# A nanobody against the bacterial ribonuclease P protein

The surface this nanobody covers lies mostly along a helix near the C-terminus of the bacterial ribonuclease P protein component, with neighbouring helical and loop residues at its edges. All structures and binding effects here come from computation, and none is an experimental result.

Target sequence: MLPKAKRLNLSKDFKFVASGVKINTHNFKVMYKFKGEEEPLVGVAISKQNFKKAVDRNRAKRLCFEVLKKIYPSLKRGLNLVIMPRAQILQGSTDDLSLELGKINDIHKTD

Starting nanobody: DVQLVESGGGSVQAGGSLRLSCAASGRTLRRYIMAWFRQAPGKEREFVVAILPKIGITSYADSVKGRFTISVDNAKDTVYLQMNSLKPEDTAVYYCAAILSLSSRLRRPDYWGLGTQVTVSS

Predicted complex (target, then binder):
């Protein structure tokens, strides 16, 4: 699990991030916005409409943070990122989902 | 447009090793997820491994974990598949593939190579 210091406070920060860039991928809605040059901050927003059972919401959140942990070292400084999983991620693997988010060139280092 | 050329296939006895290469056109390789798939006679093409060379994240099929290793040579725009501890069930045509689009599924690549035959005998 990512340290709390690397996580967005969604109650405070969601509006800021949602005003930024929005990208749809196969398994995620992705929102991001840059602010300053600090370490990246990441968060997960779970839709009760997409995940009706609490156990599924908890699993989806855990899976999303495992994915975020895996890609975190490649994220650009100043990034504020929220991912919103679609229901089908429960059939996915951490590695495959990490590859999917890795394709979003604008959020990753290594130009 | 992406062009993918595989090489390094051949015949080997069970327990042996082979190294496959996939040469990709231009620097565009660094922006793609690169993958290997395989197709045994009479079976559907199946996923083997993928890598995003830009950030080094990999995904392996369970059947090859611990035996196969994917790597990249950025200077040569080439992806490698080191196959160790080969089994007869690894016999197949191996295809290099590339996934570019954000909407593309990992298991449905945008570009395919022509394939290279790997045969593992008992």
């Amino acid at each position: 699990m990512l340290p709390k210091a690397k996580r967005l406070n969604l109650s405070k920060d969601f509006k800021f991030v949602a005003s930024g860039v929005k990208i749809n991928t196969h398994n995620f809605k992705v929102m991001y916005k840059f602010k300053g040059e600090e370490e990246p901050l990441v968060g997960v927003a779970i839709s009760k409409q997409n995940f009706k059972k609490a156990v599924d919401r908890n699993r989806a959140k855990r899976l999303c943070f495992e994915v975020l942990k895996k890609i975190y070292p490649s994220l650009k400084r100043g990034l504020n990122l929220v991912i919103m999983p679609r229901a089908q991620i429960l059939q996915g693997s951490t590695d495959d989902l990490s590859l999917e988010l890795g394709k979003i060139n604008d959020i990753h280092k290594t130009d | 447009d992406v062009q993918l050329v595989e090489s390094g296939g051949g015949s080997v006895q069970a327990g042996g090793s082979l190294r496959l290469s996939c040469a990709a056109s231009g620097r565009t390789l660094r922006r793609y997820i690169m993958a290997w798939f395989r197709q045994a006679p009479g079976k559907e093409r199946e996923f083997v491994v993928a890598i995003l060379p830009k950030i080094g994240i990999t995904s392996y099929a369970d059947s090859v974990k611990g035996r196969f290793t994917i790597s990249v040579d950025n200077a040569k725009d080439t992806v490698y598949l080191q196959m160790n501890s080969l089994k007869p069930e690894d016999t197949a045509v191996y295809y290099c593939a590339a996934i570019l689009s954000l909407s593309s599924r990992l298991r449905r690549p945008d570009y395919w190579g022509l394939g290279t035959q790997v045969t593992v005998s008992s």

Numbering runs sequentially along each chain and follows no antibody scheme. The binder's three variable loops, CDR1, CDR2 and CDR3, all meet the main helix, which presents Asp96, Leu99, Gly102 and Lys103. Each mutant is built on the best design so far, called the baseline, and compared with it.

## Alanine 50 to valine

Under the alanine 50 to valine replacement, interaction with the target is predicted to be strongly disfavoured. Ala50, in CDR2, only grazes target Leu99, and the mutant has no reliable bound arrangement. Valine branches right beside the backbone, so this spot may have little room to spare. Alanine stays.

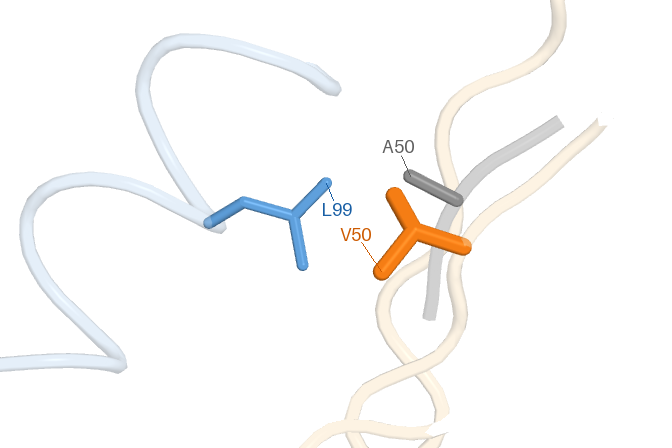
Alanine 50 to valine beside target Leu99, with the old side chain gray, the new one orange and target residues blue. Throughout, dashed lines are the polar contacts of just the one model drawn; the text follows the consensus of the predictions, so the two can differ.

## Serine 101 to aspartate

With serine 101 changed to aspartate, the nanobody is expected to be an inferior binder. The backbone hydrogen bond between this CDR3 position and target Lys103 disappears, and aspartate finds no lasting partner. Binder Arg31 and Thr58 gain hydrogen bonds, but Leu102 leaves target Ile104 and Arg105 leaves target His26, suggesting that the loop shifts. Serine stays.

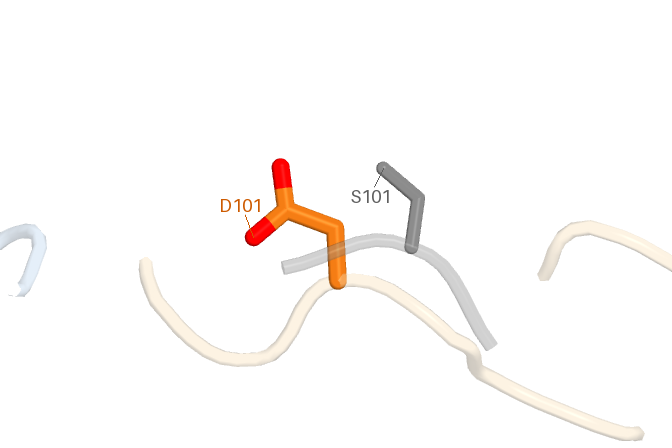
Serine 101 to aspartate, with the old binder laid onto the new pose and no target residue near enough to draw.

## Arginine 107 to alanine

The predicted effect of changing arginine 107 to alanine is that binding gets neither stronger nor weaker. This CDR3 residue gives up its salt bridge with target Asp96, while binder Leu52 gains contact with Lys103 and Leu102 loses Ile104. A salt bridge can be worth little, since both charges must shed water to form it. The baseline is unchanged.

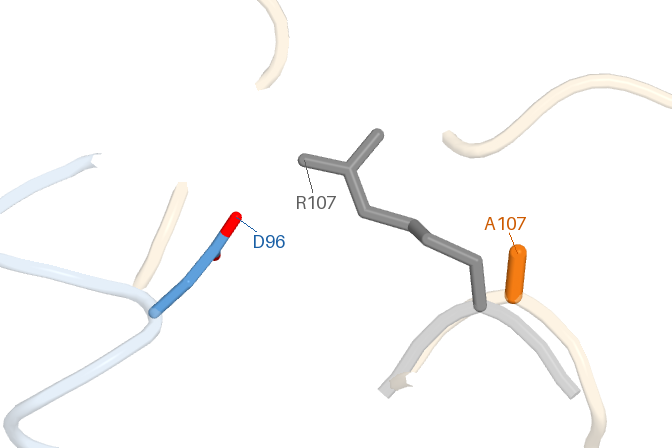
Arginine 107 to alanine, with target Asp96.

## Isoleucine 99 to lysine and leucine 102 to aspartate

My read on isoleucine 99 to lysine with leucine 102 to aspartate is a large predicted loss in affinity. In the baseline's CDR3, Ile99 brushes target Lys103 and Leu102 lies against Lys103 and Ile104. The mutant cannot be placed with confidence. Both replacements put charge where hydrocarbon was, so either could be responsible, and neither is kept.

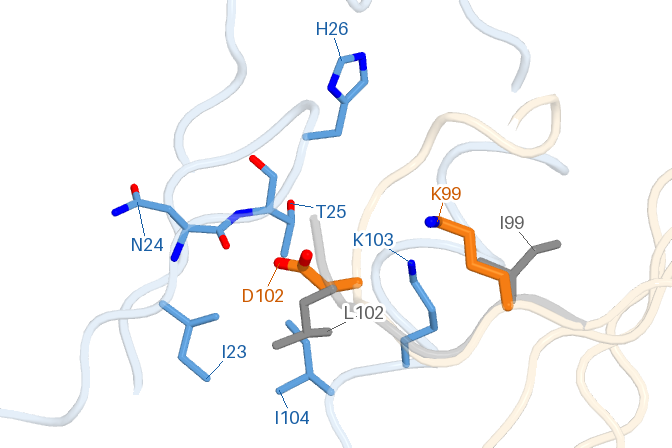
Leucine 102 to aspartate and isoleucine 99 to lysine, laid onto the earlier pose, with target Ile23 to His26, Lys103 and Ile104.

## Isoleucine 57 to tryptophan

The binder carrying isoleucine 57 to tryptophan is predicted to outperform the baseline. Isoleucine at this CDR2 position rests on target Lys70, Ile71, Ser98 and Leu99. Tryptophan keeps Ile71 and Ser98, gives up the others, and reaches Ser74, Gly102 and His108. Its broad ring plausibly suits a surface where small serine and glycine residues leave space.

Binder Ile55 loses Ser74, the backbone bond to target Lys103 passes from Ser101 to Leu100, and Leu102 gains a main-chain bond with target His26. This mutant becomes the baseline.

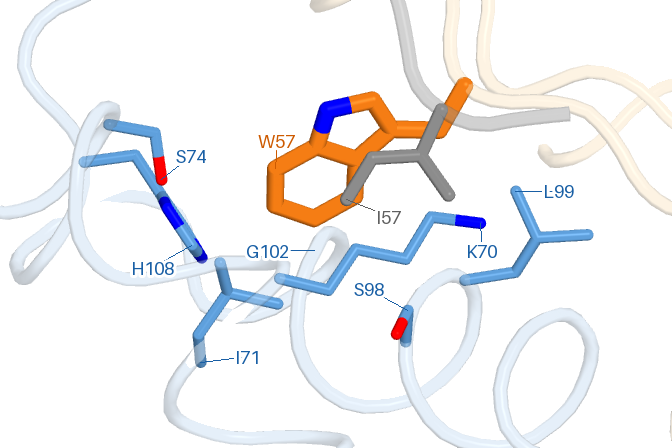
Isoleucine 57 to tryptophan among target Lys70, Ile71, Ser74, Ser98, Leu99, Gly102 and His108.

## Tryptophan 57 to valine

Changing tryptophan 57 to valine is predicted to disfavour the interaction strongly. Valine reaches only target Ser98 and Leu99, and binder Leu102 loses its bond with His26. New contacts from binder Arg30, Lys54 and Ile55 do not compensate. Isoleucine and valine both trail tryptophan, which suggests that the site rewards breadth as well as hydrophobicity. Trp57 stays.

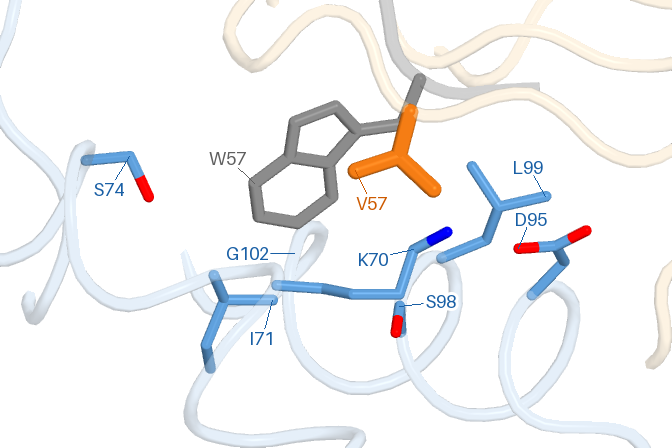
Tryptophan 57 to valine, with target Ile71, Ser74, Ser98, Leu99 and Gly102.

## Isoleucine 33 to aspartate

With isoleucine 33 changed to aspartate, the nanobody is modelled as a far inferior binder. Ile33, in CDR1, nestles against target Leu99 and Lys103, whereas the mutant yields no dependable complex. A nearby lysine might seem to invite an acid, but its long stem is hydrocarbon, and burying a carboxylate beside that stem and a leucine is probably costly. Isoleucine stays.

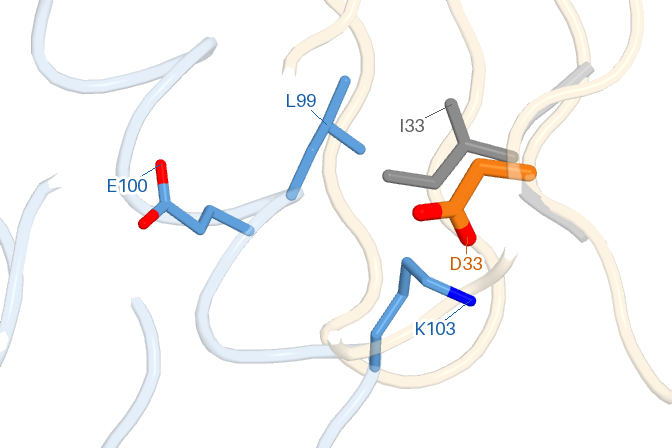
Isoleucine 33 to aspartate, laid onto the earlier pose, with target Leu99, Glu100 and Lys103.

## Leucine 52 to valine

The predicted effect of changing leucine 52 to valine is much weaker binding. Leu52, in CDR2, covers target Gly102. Valine does too, and adds Leu99, while other binder residues also gain contacts. The contacts therefore do not explain the loss, though leucine's shape may fit better over the glycine. Leucine stays.

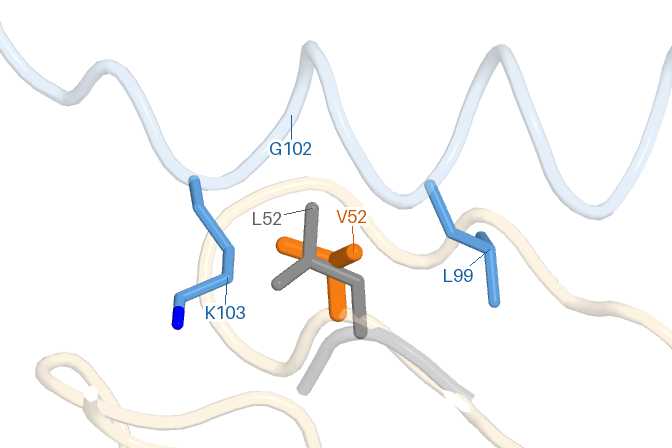
Leucine 52 to valine, with target Leu99, Gly102 and Lys103.

## Alanine 50 to proline

For alanine 50 to proline, the prediction is a large loss in affinity. Proline presses more closely on target Leu99, but binder Leu106 loses that residue, Trp57 loses His108, and Ser59 moves its hydrogen bond from Asp96 to Asp95. As with valine, extra bulk may crowd the interface, and proline also constrains the backbone. Alanine stays.

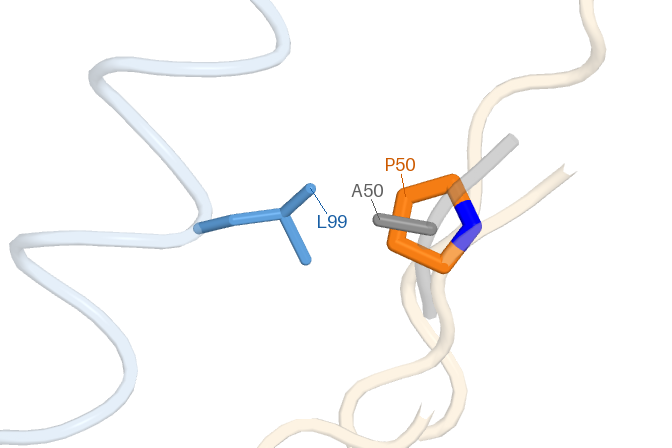
Alanine 50 to proline, with target Leu99.

## Isoleucine 55 to leucine and leucine 100 to aspartate

Carrying isoleucine 55 to leucine and leucine 100 to aspartate, the binder is expected to outperform the baseline. In CDR2, Leu55 keeps target His108 and extends to Gly102. In CDR3, Asp100 only skims target Lys103, where leucine made a backbone hydrogen bond. Better coverage of the glycine or attraction to the lysine could contribute, but the pair cannot be separated. Both enter the baseline.

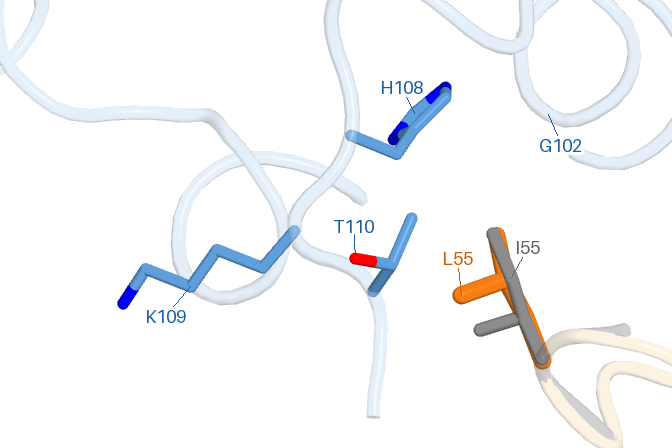
Isoleucine 55 to leucine, with target Gly102, His108, Lys109 and Thr110.

## Arginine 31 to lysine, leucine 55 to glutamine, serine 104 to threonine and leucine 106 to phenylalanine

With arginine 31 to lysine, leucine 55 to glutamine, serine 104 to threonine and leucine 106 to phenylalanine together, the interaction is predicted to be disfavoured. Lys31, Thr104 and Phe106 reproduce the old contacts. Polar Gln55, however, draws back from target Gly102 and His108, and binder Lys54 loses its hydrogen bond to Asn105. That makes position 55 a suspect, though it is not isolated. None is kept.

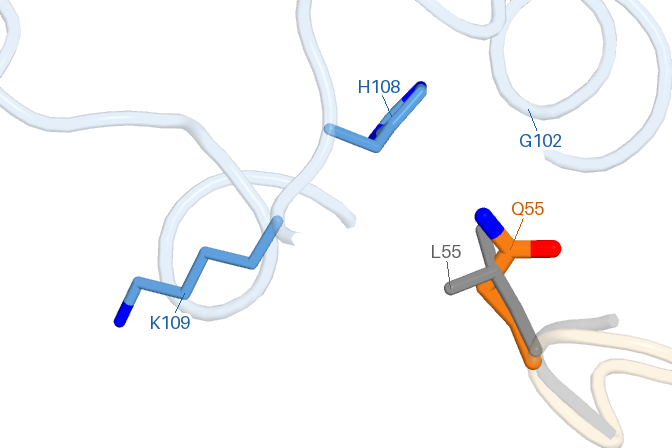
Leucine 55 to glutamine, with target Gly102, His108 and Lys109.

## Arginine 31 to leucine and leucine 52 to phenylalanine

With arginine 31 changed to leucine and leucine 52 to phenylalanine, the nanobody is expected to bind far less well. Position 31 keeps its backbone bond to target Lys103, and Phe52 meets Gly102 and Lys103 as leucine does in the baseline. These unchanged contacts leave the result unexplained. Both replacements are dropped.

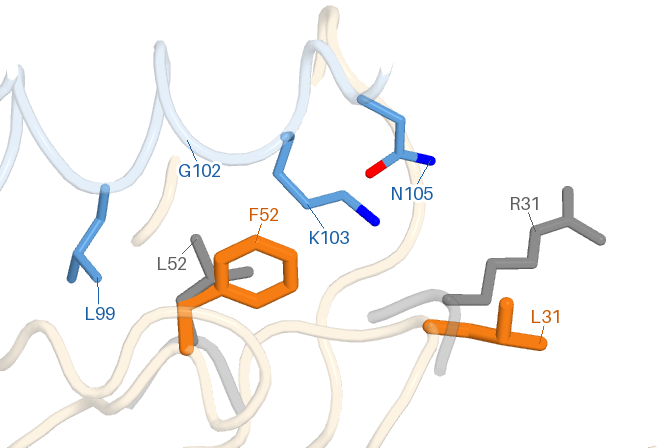
Leucine 52 to phenylalanine and arginine 31 to leucine, with target Leu99, Gly102, Lys103 and Asn105.

## Isoleucine 33 to threonine, alanine 50 to proline, leucine 52 to histidine and leucine 102 to tyrosine

Combining isoleucine 33 to threonine, alanine 50 to proline, leucine 52 to histidine and leucine 102 to tyrosine is predicted to give much weaker binding. Thr33 loosens its hold on target Leu99 and Lys103, while Pro50 again presses on Leu99. His52 hydrogen-bonds to the Gly102 backbone but loses Lys103, and Tyr102 trades target Thr25 for Ile23. Proline already fared badly alone, so the others cannot be judged individually. The baseline stands.

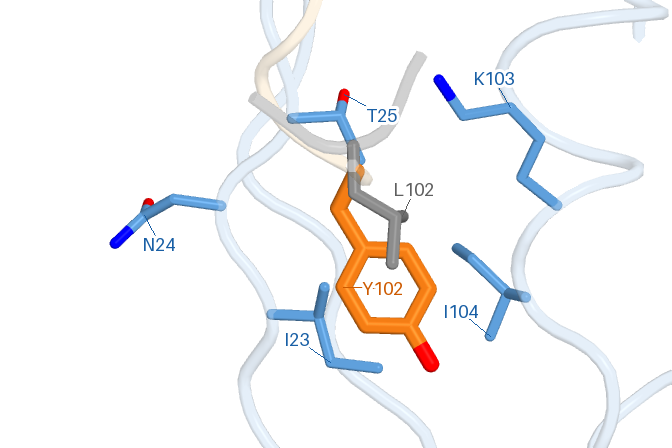
Leucine 102 to tyrosine, with target Ile23, Asn24, Thr25, Lys103 and Ile104.

## Threonine 58 to asparagine

My read on threonine 58 to asparagine is a predicted loss in affinity. Both side chains at this CDR2 position make only glancing contact with target Asp95 and Leu99, and asparagine also brushes Lys70. The contacts offer no clear reason, although threonine may better support the binder's local shape. It stays.

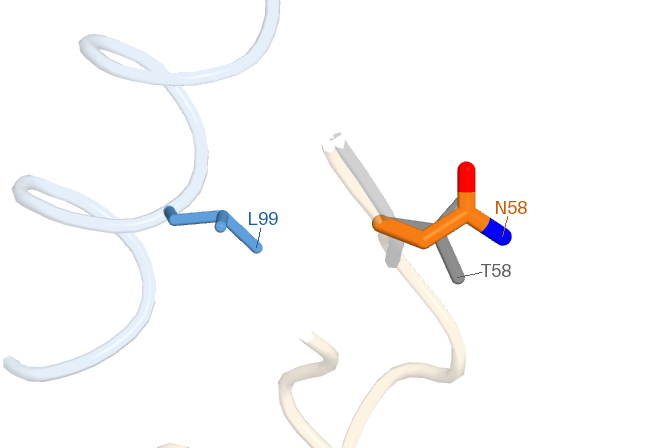
Threonine 58 to asparagine, with target Leu99.

## Lysine 54 to arginine, isoleucine 99 to valine, serine 101 to asparagine and arginine 107 to histidine

The mutant with lysine 54 to arginine, isoleucine 99 to valine, serine 101 to asparagine and arginine 107 to histidine is predicted to outperform the baseline. Lys54, in CDR2, hydrogen-bonds to target Asn105. Arginine instead lies along Asn105 and bonds to the backbone of His108 and Thr110, a job suited to its branched, donor-rich tip.

In CDR3, Val99 grazes target Lys103, Asn101 has no steady partner, and His107 replaces the salt bridge to Asp96 with a hydrogen bond. Arg54 is a plausible source of the gain, but is never tested alone. All four join the baseline.

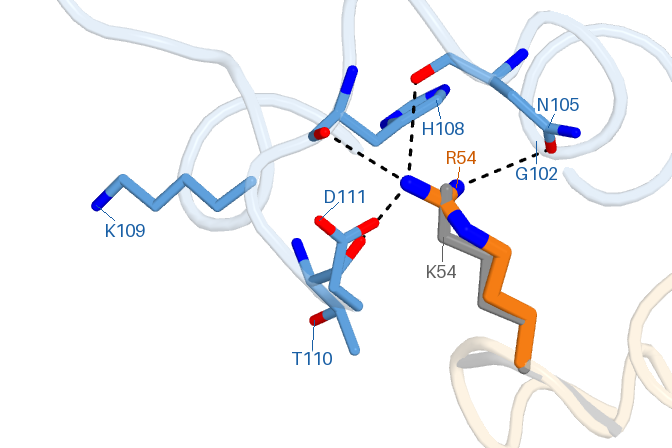
Lysine 54 to arginine, with target Asn105, His108, Lys109, Thr110 and Asp111.

## Leucine 55 to arginine and serine 59 to arginine

Under leucine 55 to arginine and serine 59 to arginine, the modelled interaction is strongly disfavoured. Arg55 adds hydrogen bonds to target Asn105 and the Gly102 backbone, and Arg59, also in CDR2, turns serine's hydrogen bond with Asp96 into a salt bridge. These richer contacts do not account for the loss. Crowding or the cost of burying charge may outweigh them. Neither is kept.

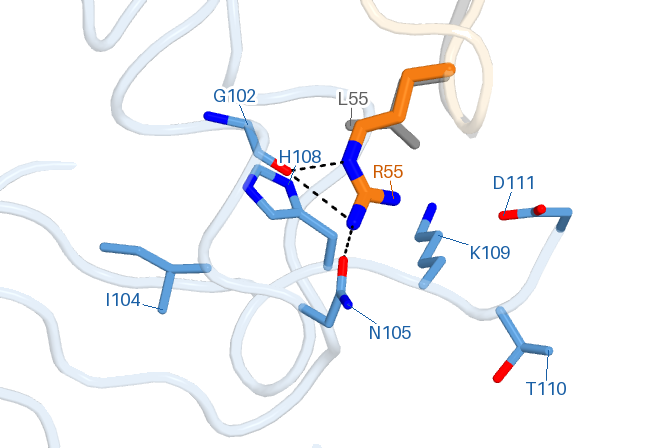
Leucine 55 to arginine, with target Gly102, Asn105 and His108.

## Threonine 58 to arginine, aspartate 100 to tryptophan, leucine 102 to tryptophan and serine 103 to tyrosine

With threonine 58 to arginine, aspartate 100 to tryptophan, leucine 102 to tryptophan and serine 103 to tyrosine installed, the nanobody is predicted to be an inferior binder. Arg58 remains peripheral, and Trp100 keeps the backbone bond to target Lys103 that Asp100 makes in this baseline.

The rest of CDR3 rearranges. Trp102 leaves target His26 and Lys103 for Asp96 and Leu99, which binder Leu106 loses. Tyr103 meets His26 and Asn27, while binder Arg105 moves from His26 to Asp96. The bulky rings may force a less favourable loop shape. None is kept.

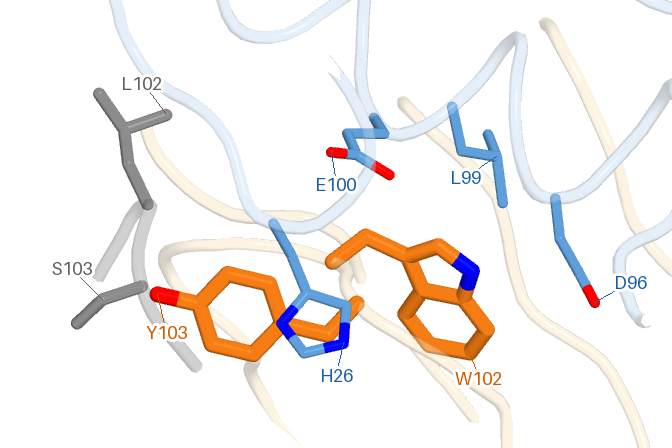
Leucine 102 to tryptophan and serine 103 to tyrosine, with the old binder laid onto the new pose, beside target His26, Asp96, Leu99 and Glu100.

## Isoleucine 33 to arginine, arginine 54 to tryptophan, tryptophan 57 to glutamine and arginine 105 to glutamine

Together, isoleucine 33 to arginine, arginine 54 to tryptophan, tryptophan 57 to glutamine and arginine 105 to glutamine are expected to give far weaker binding. No trustworthy bound structure emerges. The mutant removes the side chains serving target Leu99, the C-terminal tail, the patch around Ser98, and His26 all at once, so blame cannot be assigned. The baseline stands.

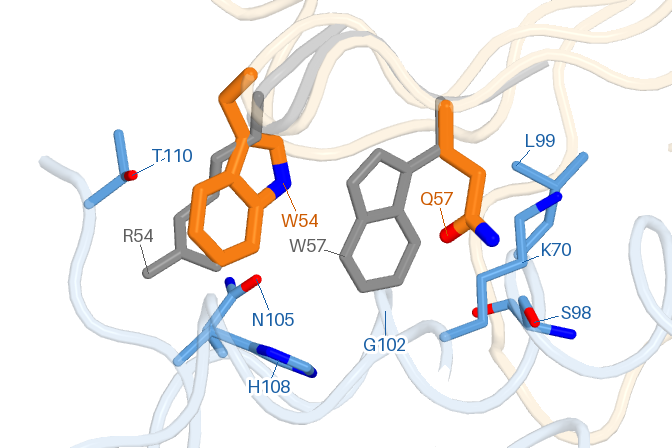
Arginine 54 to tryptophan and tryptophan 57 to glutamine, laid onto the earlier pose, with target Ser98, Leu99, Gly102, Asn105, His108 and Thr110.

## The resulting design

The best design carries Arg54, Leu55, Trp57, Val99, Asp100, Asn101 and His107. It is predicted to bind far better than the starting nanobody, through a confidently modelled interface.

Its sequence: DVQLVESGGGSVQAGGSLRLSCAASGRTLRRYIMAWFRQAPGKEREFVVAILPRLGWTSYADSVKGRFTISVDNAKDTVYLQMNSLKPEDTAVYYCAAVDNLSSRLHRPDYWGLGTQVTVSS

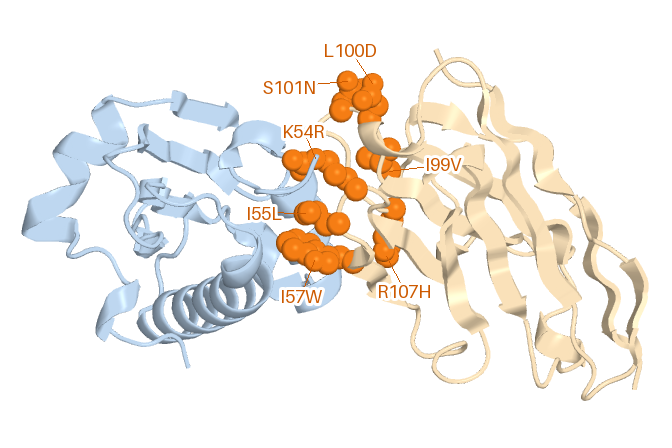
The whole final complex, with the target pale blue, the binder pale orange and side chains that differ from the start as orange spheres.

## What this target wants from a binder

The predictions favour well-fitted hydrophobic cover over target Leu99, Gly102 and Lys103. On the binder, that means isoleucine at 33, leucine at 52 and a small alanine at 50. Position 57 prefers a broad aromatic ring spanning target Ile71, Ser74, Ser98, Gly102 and His108, and this is the only gain traced to a single replacement. Leucine at 55 and arginine at 54, which reaches the backbone of the target's tail, are supported only in combination with other changes.

The favoured CDR3 keeps backbone bonds to target Lys103 and His26, with leucines at binder positions 102 and 106. Binder Ser59 and His107 hydrogen-bond to target Asp96, and a salt bridge from position 107 appears dispensable.

The predictions argue against aspartate at binder positions 33 or 101, valine or proline at 50, valine at 52 or 57, and asparagine at 58. They also discourage pairing arginines at 55 and 59 or loading CDR3 with large rings. Added contacts alone are a poor guide here, since several mutants gain them and are still predicted to bind less well.